Interviewer: The target is an NAD(P)-binding domain-containing protein from Bacilli.

Target sequence: MYNKILVLGAAGQIGRILTKDLLEQTDSDLVLFGRNITDRLSIQNDRVELVNGDFSDEKTLEKAIQDVDLVFVNAMNRAQDIQVIAKVLESKPGIKMLGASMAGLHDDVPKALEEFAQQNLPSSYIEGEKESAQIIEDSNIDYTLLHLTWLYDDPSNTSYELVPTPEILKDAQVTREAVGQAVIDIITDEDQNKYKRKGFGVGEPNTHYDKPSFY

Starting minibinder sequence: MPKAEIDIEKSRGDLYDASYEDDSGDHEAKIFKNTESKDLYFTDAATGEEVEVSDAILERAQELIDAL

Designer: Every structure and outcome here is a computational prediction, not a laboratory measurement.

Interviewer: How does a candidate with the binder edits E36I and E50I fare?

Designer: It ranks far lower than the start. Binder E36 forms a salt bridge with target R176 and hydrogen bonds to N74 and the backbone of Q13 and I14, while binder E50 hydrogen bonds to target S123 and S124. Isoleucine's side chain can do none of this, which may be why no reliable binding arrangement emerges.

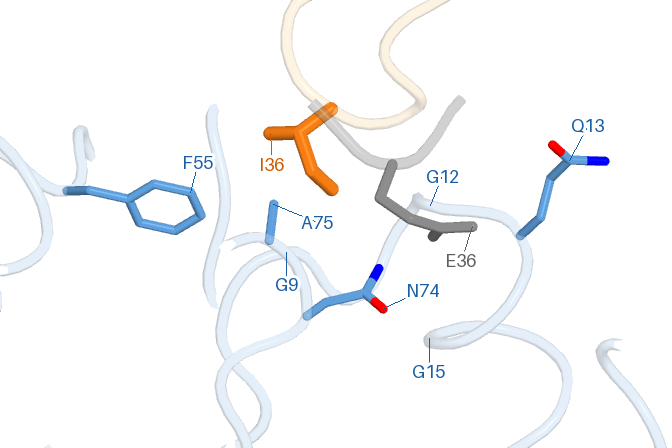
Binder edit E36I near target G12, Q13 and N74, with the old side chain gray, the new one orange and target residues blue. Here and below, any dashes link polar atoms that lie close in one sampled model; the text counts only contacts that most of the models share.

Interviewer: What about G13P with T35S, both in binder loops?

Designer: This pair ranks higher and becomes the parent sequence, the one that edits are made on and compared with. Glycine only grazes target F214 and Y215, whereas proline rests against F214 and makes a backbone hydrogen bond to Y215. Serine keeps threonine's bond to target R176 but gives up Q13. Binder D14 also loses its backbone bond to target Y215, and binder L15 loosens from target N120. Proline may steady the loop, though neither edit is isolated.

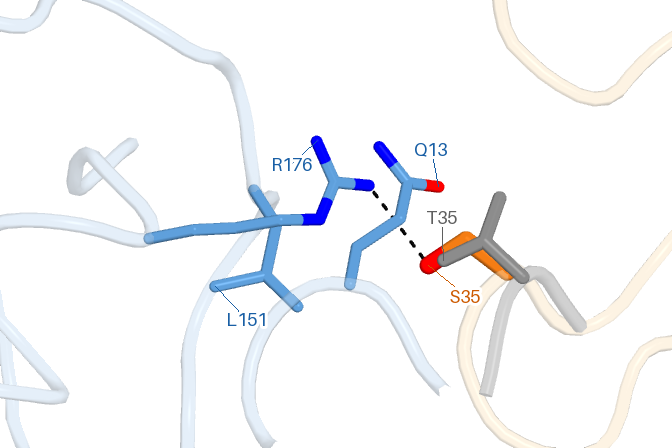
Binder edit T35S with target Q13, L151 and R176.

Interviewer: And N34D, on the third strand?

Designer: It ranks higher and is carried forward. Aspartate still lies against target Y125, but loses asparagine's hydrogen bond to N77 and sits near the target's negative E129. Binder E50 also drops a bond to target S123. These contacts don't explain the gain.

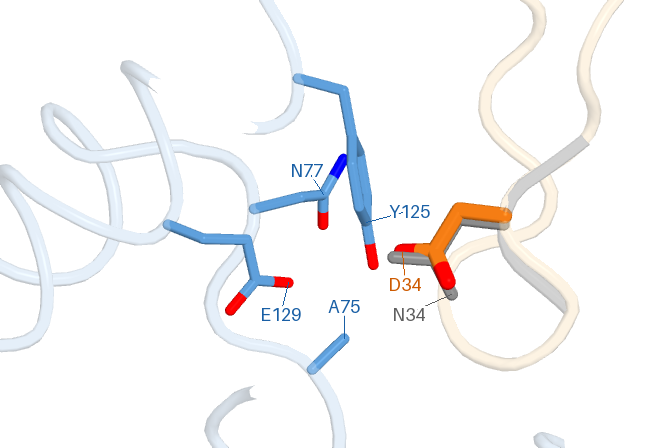
Binder edit N34D among target N77, Y125 and E129.

Interviewer: What happens with R12Y, L15M and E50L?

Designer: The candidate ranks far lower, and its position on the target is uncertain. In the parent sequence, binder R12 leans on target Y215, binder L15 makes only slight contact, and binder E50 bonds to the backbone of target S123 and S124. Losing that carboxylate is a plausible cause, but the other edits could contribute.

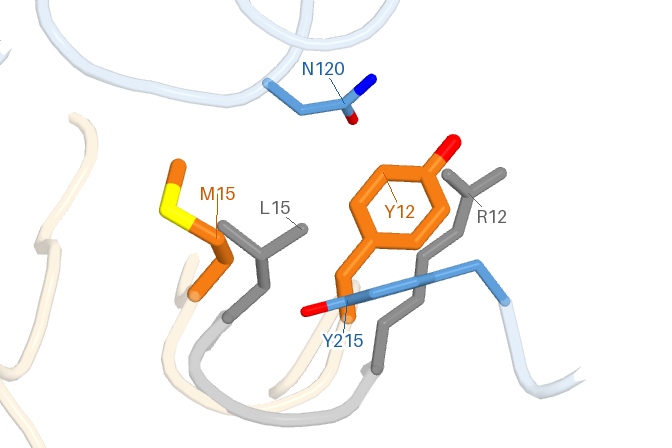
Binder edits R12Y and L15M beside target N120 and Y215.

Interviewer: How about F32L with E50W?

Designer: That ranks far lower too, with no dependable complex predicted. Binder F32, on the third strand, covers a hydrophobic patch of target L121, P122 and Y125. Leucine may fill it less well, while tryptophan puts a bulky ring where glutamate accepts hydrogen bonds. Either could be costly.

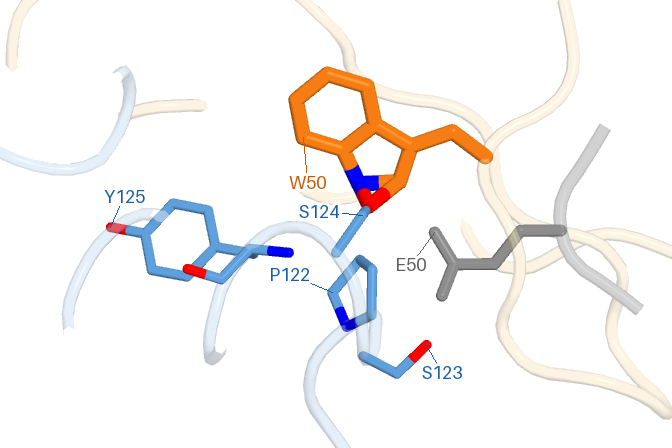
Binder edit E50W beside target P122, S123, S124 and Y125.

Interviewer: What do L15F, S24T and E50D do together?

Designer: They rank higher, and all three enter the parent sequence. On the second strand, phenylalanine nestles against target N120, W150 and Y215, where leucine only brushes N120 and Y215. Aspartate keeps the bonds to the target serines and adds one to S123. It leaves target P122, which binder T43 now touches. Binder position 24 has no consistent contact either way. Fuller packing and a shorter acid are both plausible benefits, but they can't be separated.

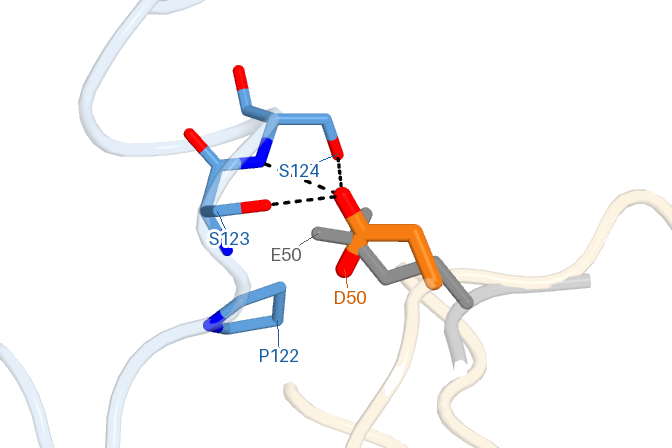
Binder edit E50D with target P122, S123 and S124.

Interviewer: Where does D14E with E36A land?

Designer: It ranks far lower. Binder E14 gains a salt bridge to target R176, which D14 scarcely reaches. Alanine touches target N74 and A75, but loses E36's own bridge to R176 and its hydrogen bonds to Q13, I14 and N74. The new salt bridge apparently cannot replace that network.

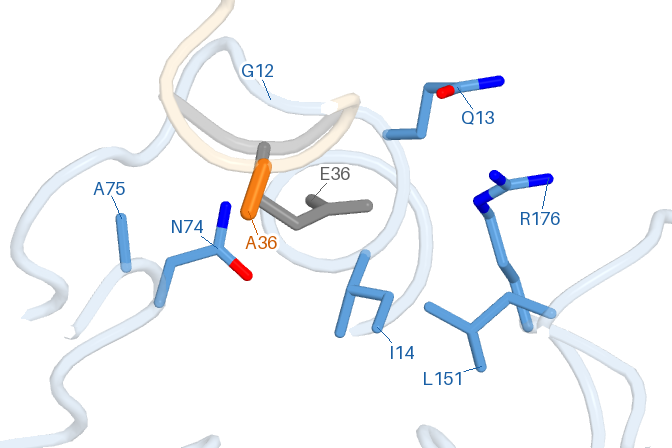
Binder edit E36A among target Q13, I14, N74, A75 and R176.

Interviewer: And D14S with D34K?

Designer: This candidate ranks far lower and can't be placed reliably. Binder D14 has only marginal contacts in the parent sequence, while D34 sits against target Y125. Lysine might look suited to the nearby target E129, but it is also much longer. Without trustworthy new contacts, the cause stays open.

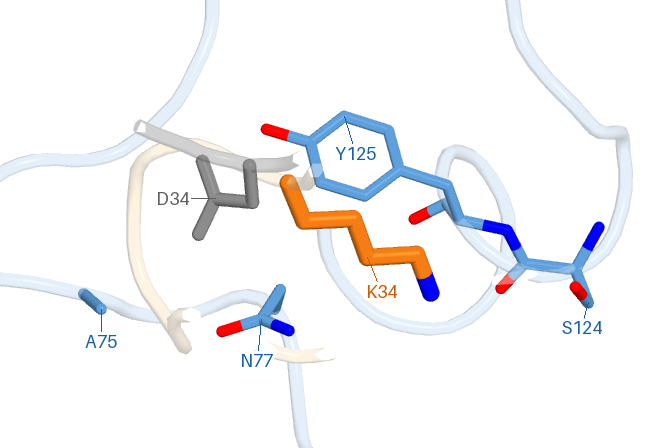
Binder edit D34K, laid onto the parent sequence's pose, near target N77 and Y125.

Interviewer: Suppose D14S comes with D34S and D39P instead?

Designer: Again it ranks far lower, with no convincing binding arrangement. Binder D39 hydrogen bonds to target N77 from the fourth strand. Proline lacks that carboxylate and often disrupts strands. The binder also sheds three negative charges at once, so no single edit can be blamed.

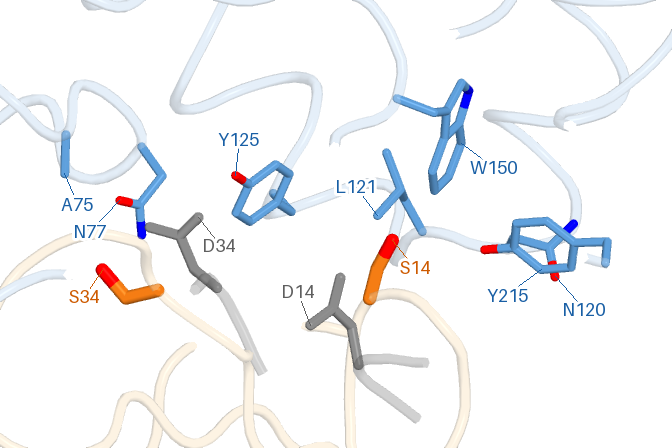
Binder edits D34S and D14S with target N77, Y125 and Y215.

Interviewer: What does K30R do alone?

Designer: It ranks about the same, so K30 stays. Lysine on the third strand has no lasting target contact, and arginine merely skims target Q119 and N120. Keeping the charge at the edge of the interface seems to change little.

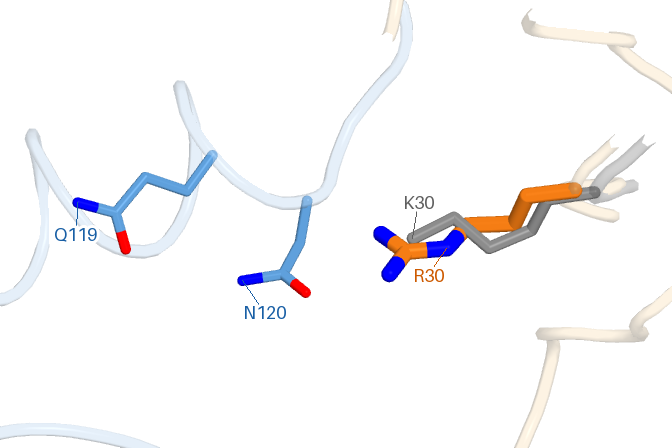
Binder edit K30R near target Q119 and N120.

Interviewer: How do E36Q and D39W fare?

Designer: They rank lower. Glutamine lies against target I14, A75 and L151 and has a backbone hydrogen bond to N74, but loses the R176 salt bridge and the bonds to the Q13 and I14 backbone. Tryptophan trades the bond to target N77 for contact with R78. The added packing appears not to repay the lost polar contacts.

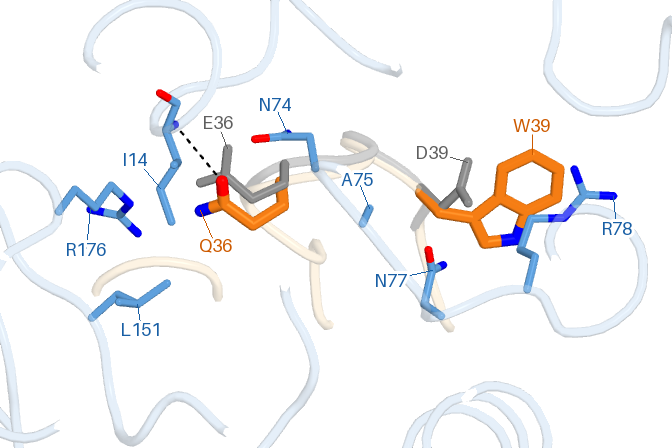
Binder edits E36Q and D39W with target I14, N74, N77, R78 and R176.

Interviewer: What about three neighbours together, R12H, P13K and D14L?

Designer: That candidate ranks far lower, and its placement is unreliable. In the parent sequence, binder R12 bonds to target N120, and both R12 and P13 rest on target Y215. Replacing the rigid proline and both its neighbours may alter the loop shape that supports the backbone bond to Y215.

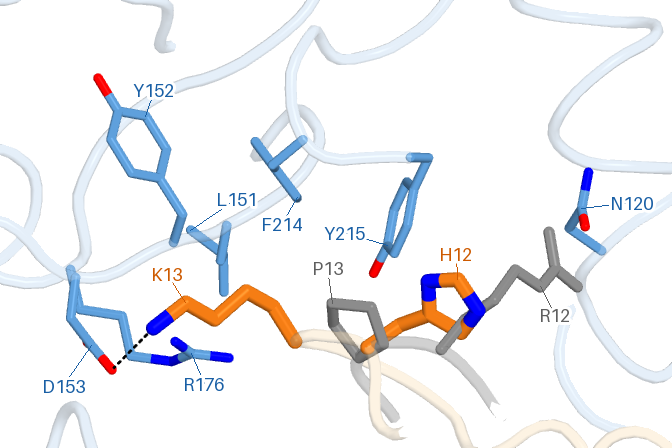
Binder edits P13K and R12H near target N120, F214 and Y215.

Interviewer: And P13Y with D34S?

Designer: The pair ranks lower. Tyrosine contacts target F214 and Y215 but lacks proline's backbone bond to Y215, and serine hardly reaches target Y125. Binder R12 also loses its bond to target N120. New contacts from binder S35 to target Q13 and binder D39 to target R78 seem insufficient to compensate.

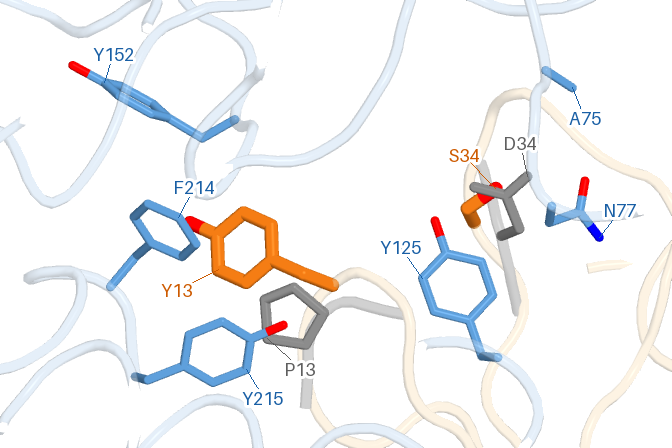
Binder edits P13Y and D34S with target Y125, F214 and Y215.

Interviewer: What comes of F15V with D50L?

Designer: It ranks far lower, without a credible complex. Valine is probably too short to span target N120, W150 and Y215 as phenylalanine does, and leucine's side chain cannot bond to target S123 and S124. Each candidate with a hydrophobic residue at binder position 50 drops sharply, though always alongside other edits.

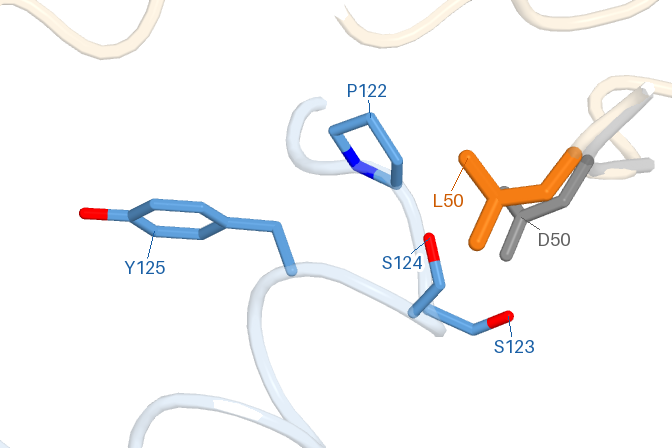
Binder edit D50L, laid onto the parent sequence's pose, beside target S123 and S124.

Interviewer: How about K30H, E36S and Y41L?

Designer: Together they rank far lower, leaving the binding geometry unresolved. Binder Y41, on the fourth strand, both bonds to target N77 and lies against P122 and Y125. Leucine has neither its hydroxyl nor its ring, and serine probably lacks the reach for E36's network. Both losses could matter.

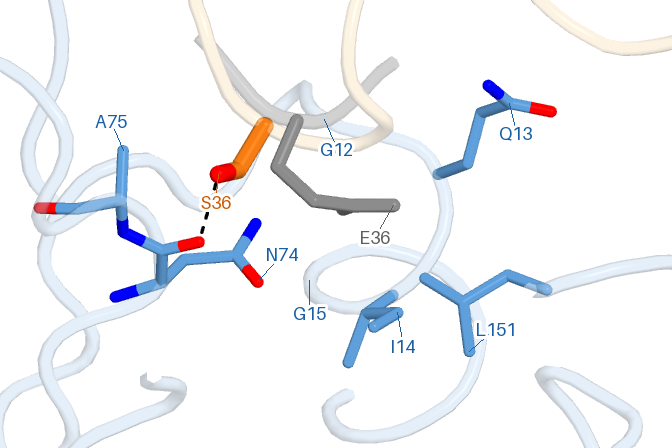
Binder edit E36S among target Q13, I14 and N74.

Interviewer: What if E36Q is paired with S35T?

Designer: The candidate ranks about level, and the parent sequence stays. Threonine keeps serine's bond to target R176. Glutamine again loses the salt bridge and the bonds to target Q13 and I14, but contacts I14, A75 and L151 and hydrogen bonds to N74. Binder D14 gains a bond to target Y215. So the charge at binder position 36 seems dispensable in this setting. That casts suspicion on D39W in the earlier pairing, although S35T could be compensating here.

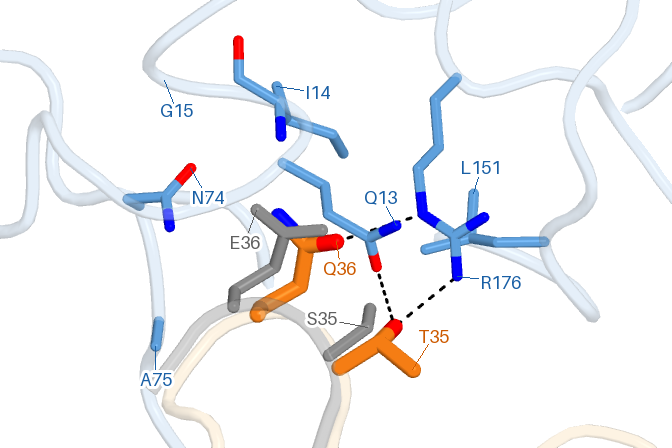
Binder edits E36Q and S35T with target I14, N74, L151 and R176.

Interviewer: And R12A with E21R?

Designer: This one ranks higher and becomes the parent sequence. On the first strand, alanine keeps the contact with target Y215 while losing arginine's bond to N120. Binder position 21, on the second strand, has no regular target contact before or after. The contacts don't account for the gain, and either edit might supply it.

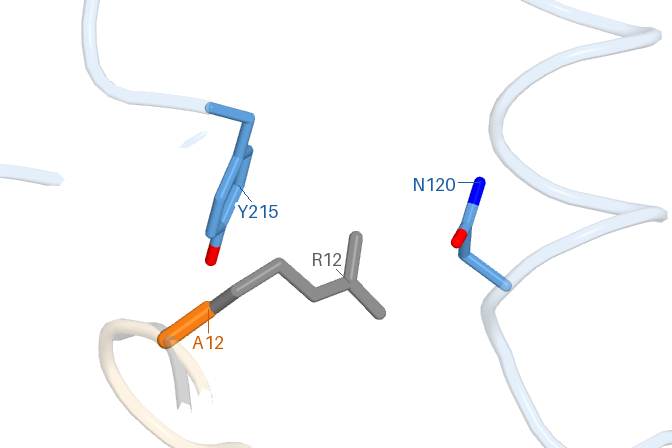
Binder edit R12A beside target N120 and Y215.

Interviewer: What does A12I do?

Designer: It ranks far lower, so alanine stays. Both residues touch target Y215, and binder K38 is no longer close to the similarly charged target R40, so the contacts offer no clear reason. Isoleucine's branched bulk may fit poorly beside the binder loop that meets Y215.

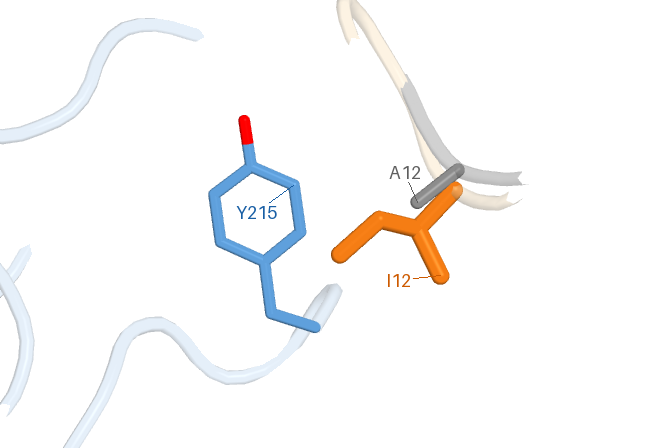
Binder edit A12I beside target Y215.

Interviewer: Which design is best overall?

Designer: The one carrying R12A, G13P, L15F, E21R, S24T, N34D, T35S and E50D. It ranks far higher than the start, and its interface is predicted with confidence.

Final sequence: MPKAEIDIEKSAPDFYDASYRDDTGDHEAKIFKDSESKDLYFTDAATGEDVEVSDAILERAQELIDAL

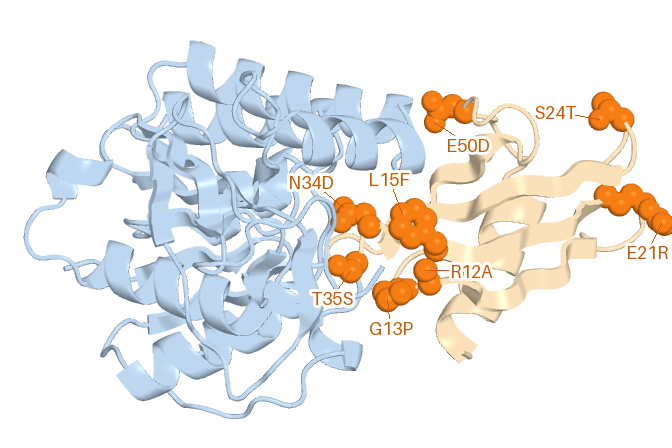
The whole final complex, with the target pale blue, the binder pale orange and side chains that differ from the start as orange spheres.

Interviewer: So what does this target want from a binder?

Designer: The predictions favor hydrogen bond acceptors where the target offers its backbone. That means aspartate, or possibly glutamate, at binder position 50 for target S123 and S124, and glutamate at binder position 36 for target Q13 and I14, where it also reaches N74 and R176. Glutamine is tolerated there in one pairing. Binder D14 and S35 also engage target R176, while binder S37 and D39 bond to target N77, with D39 bridging to R78.

They also favor aromatic packing: binder F15 against target N120, W150 and Y215, and binder F32 and Y41 over target P122 and Y125. A small A12 and a rigid P13 suit target Y215, and aspartate outranks asparagine at binder position 34.

The clearest single thing to avoid is isoleucine at binder position 12. Hydrophobic residues at 50, small or hydrophobic ones at 36, proline or tryptophan at 39, and aliphatic replacements for those aromatics all appear in lower-ranking candidates, though that evidence comes from combined edits.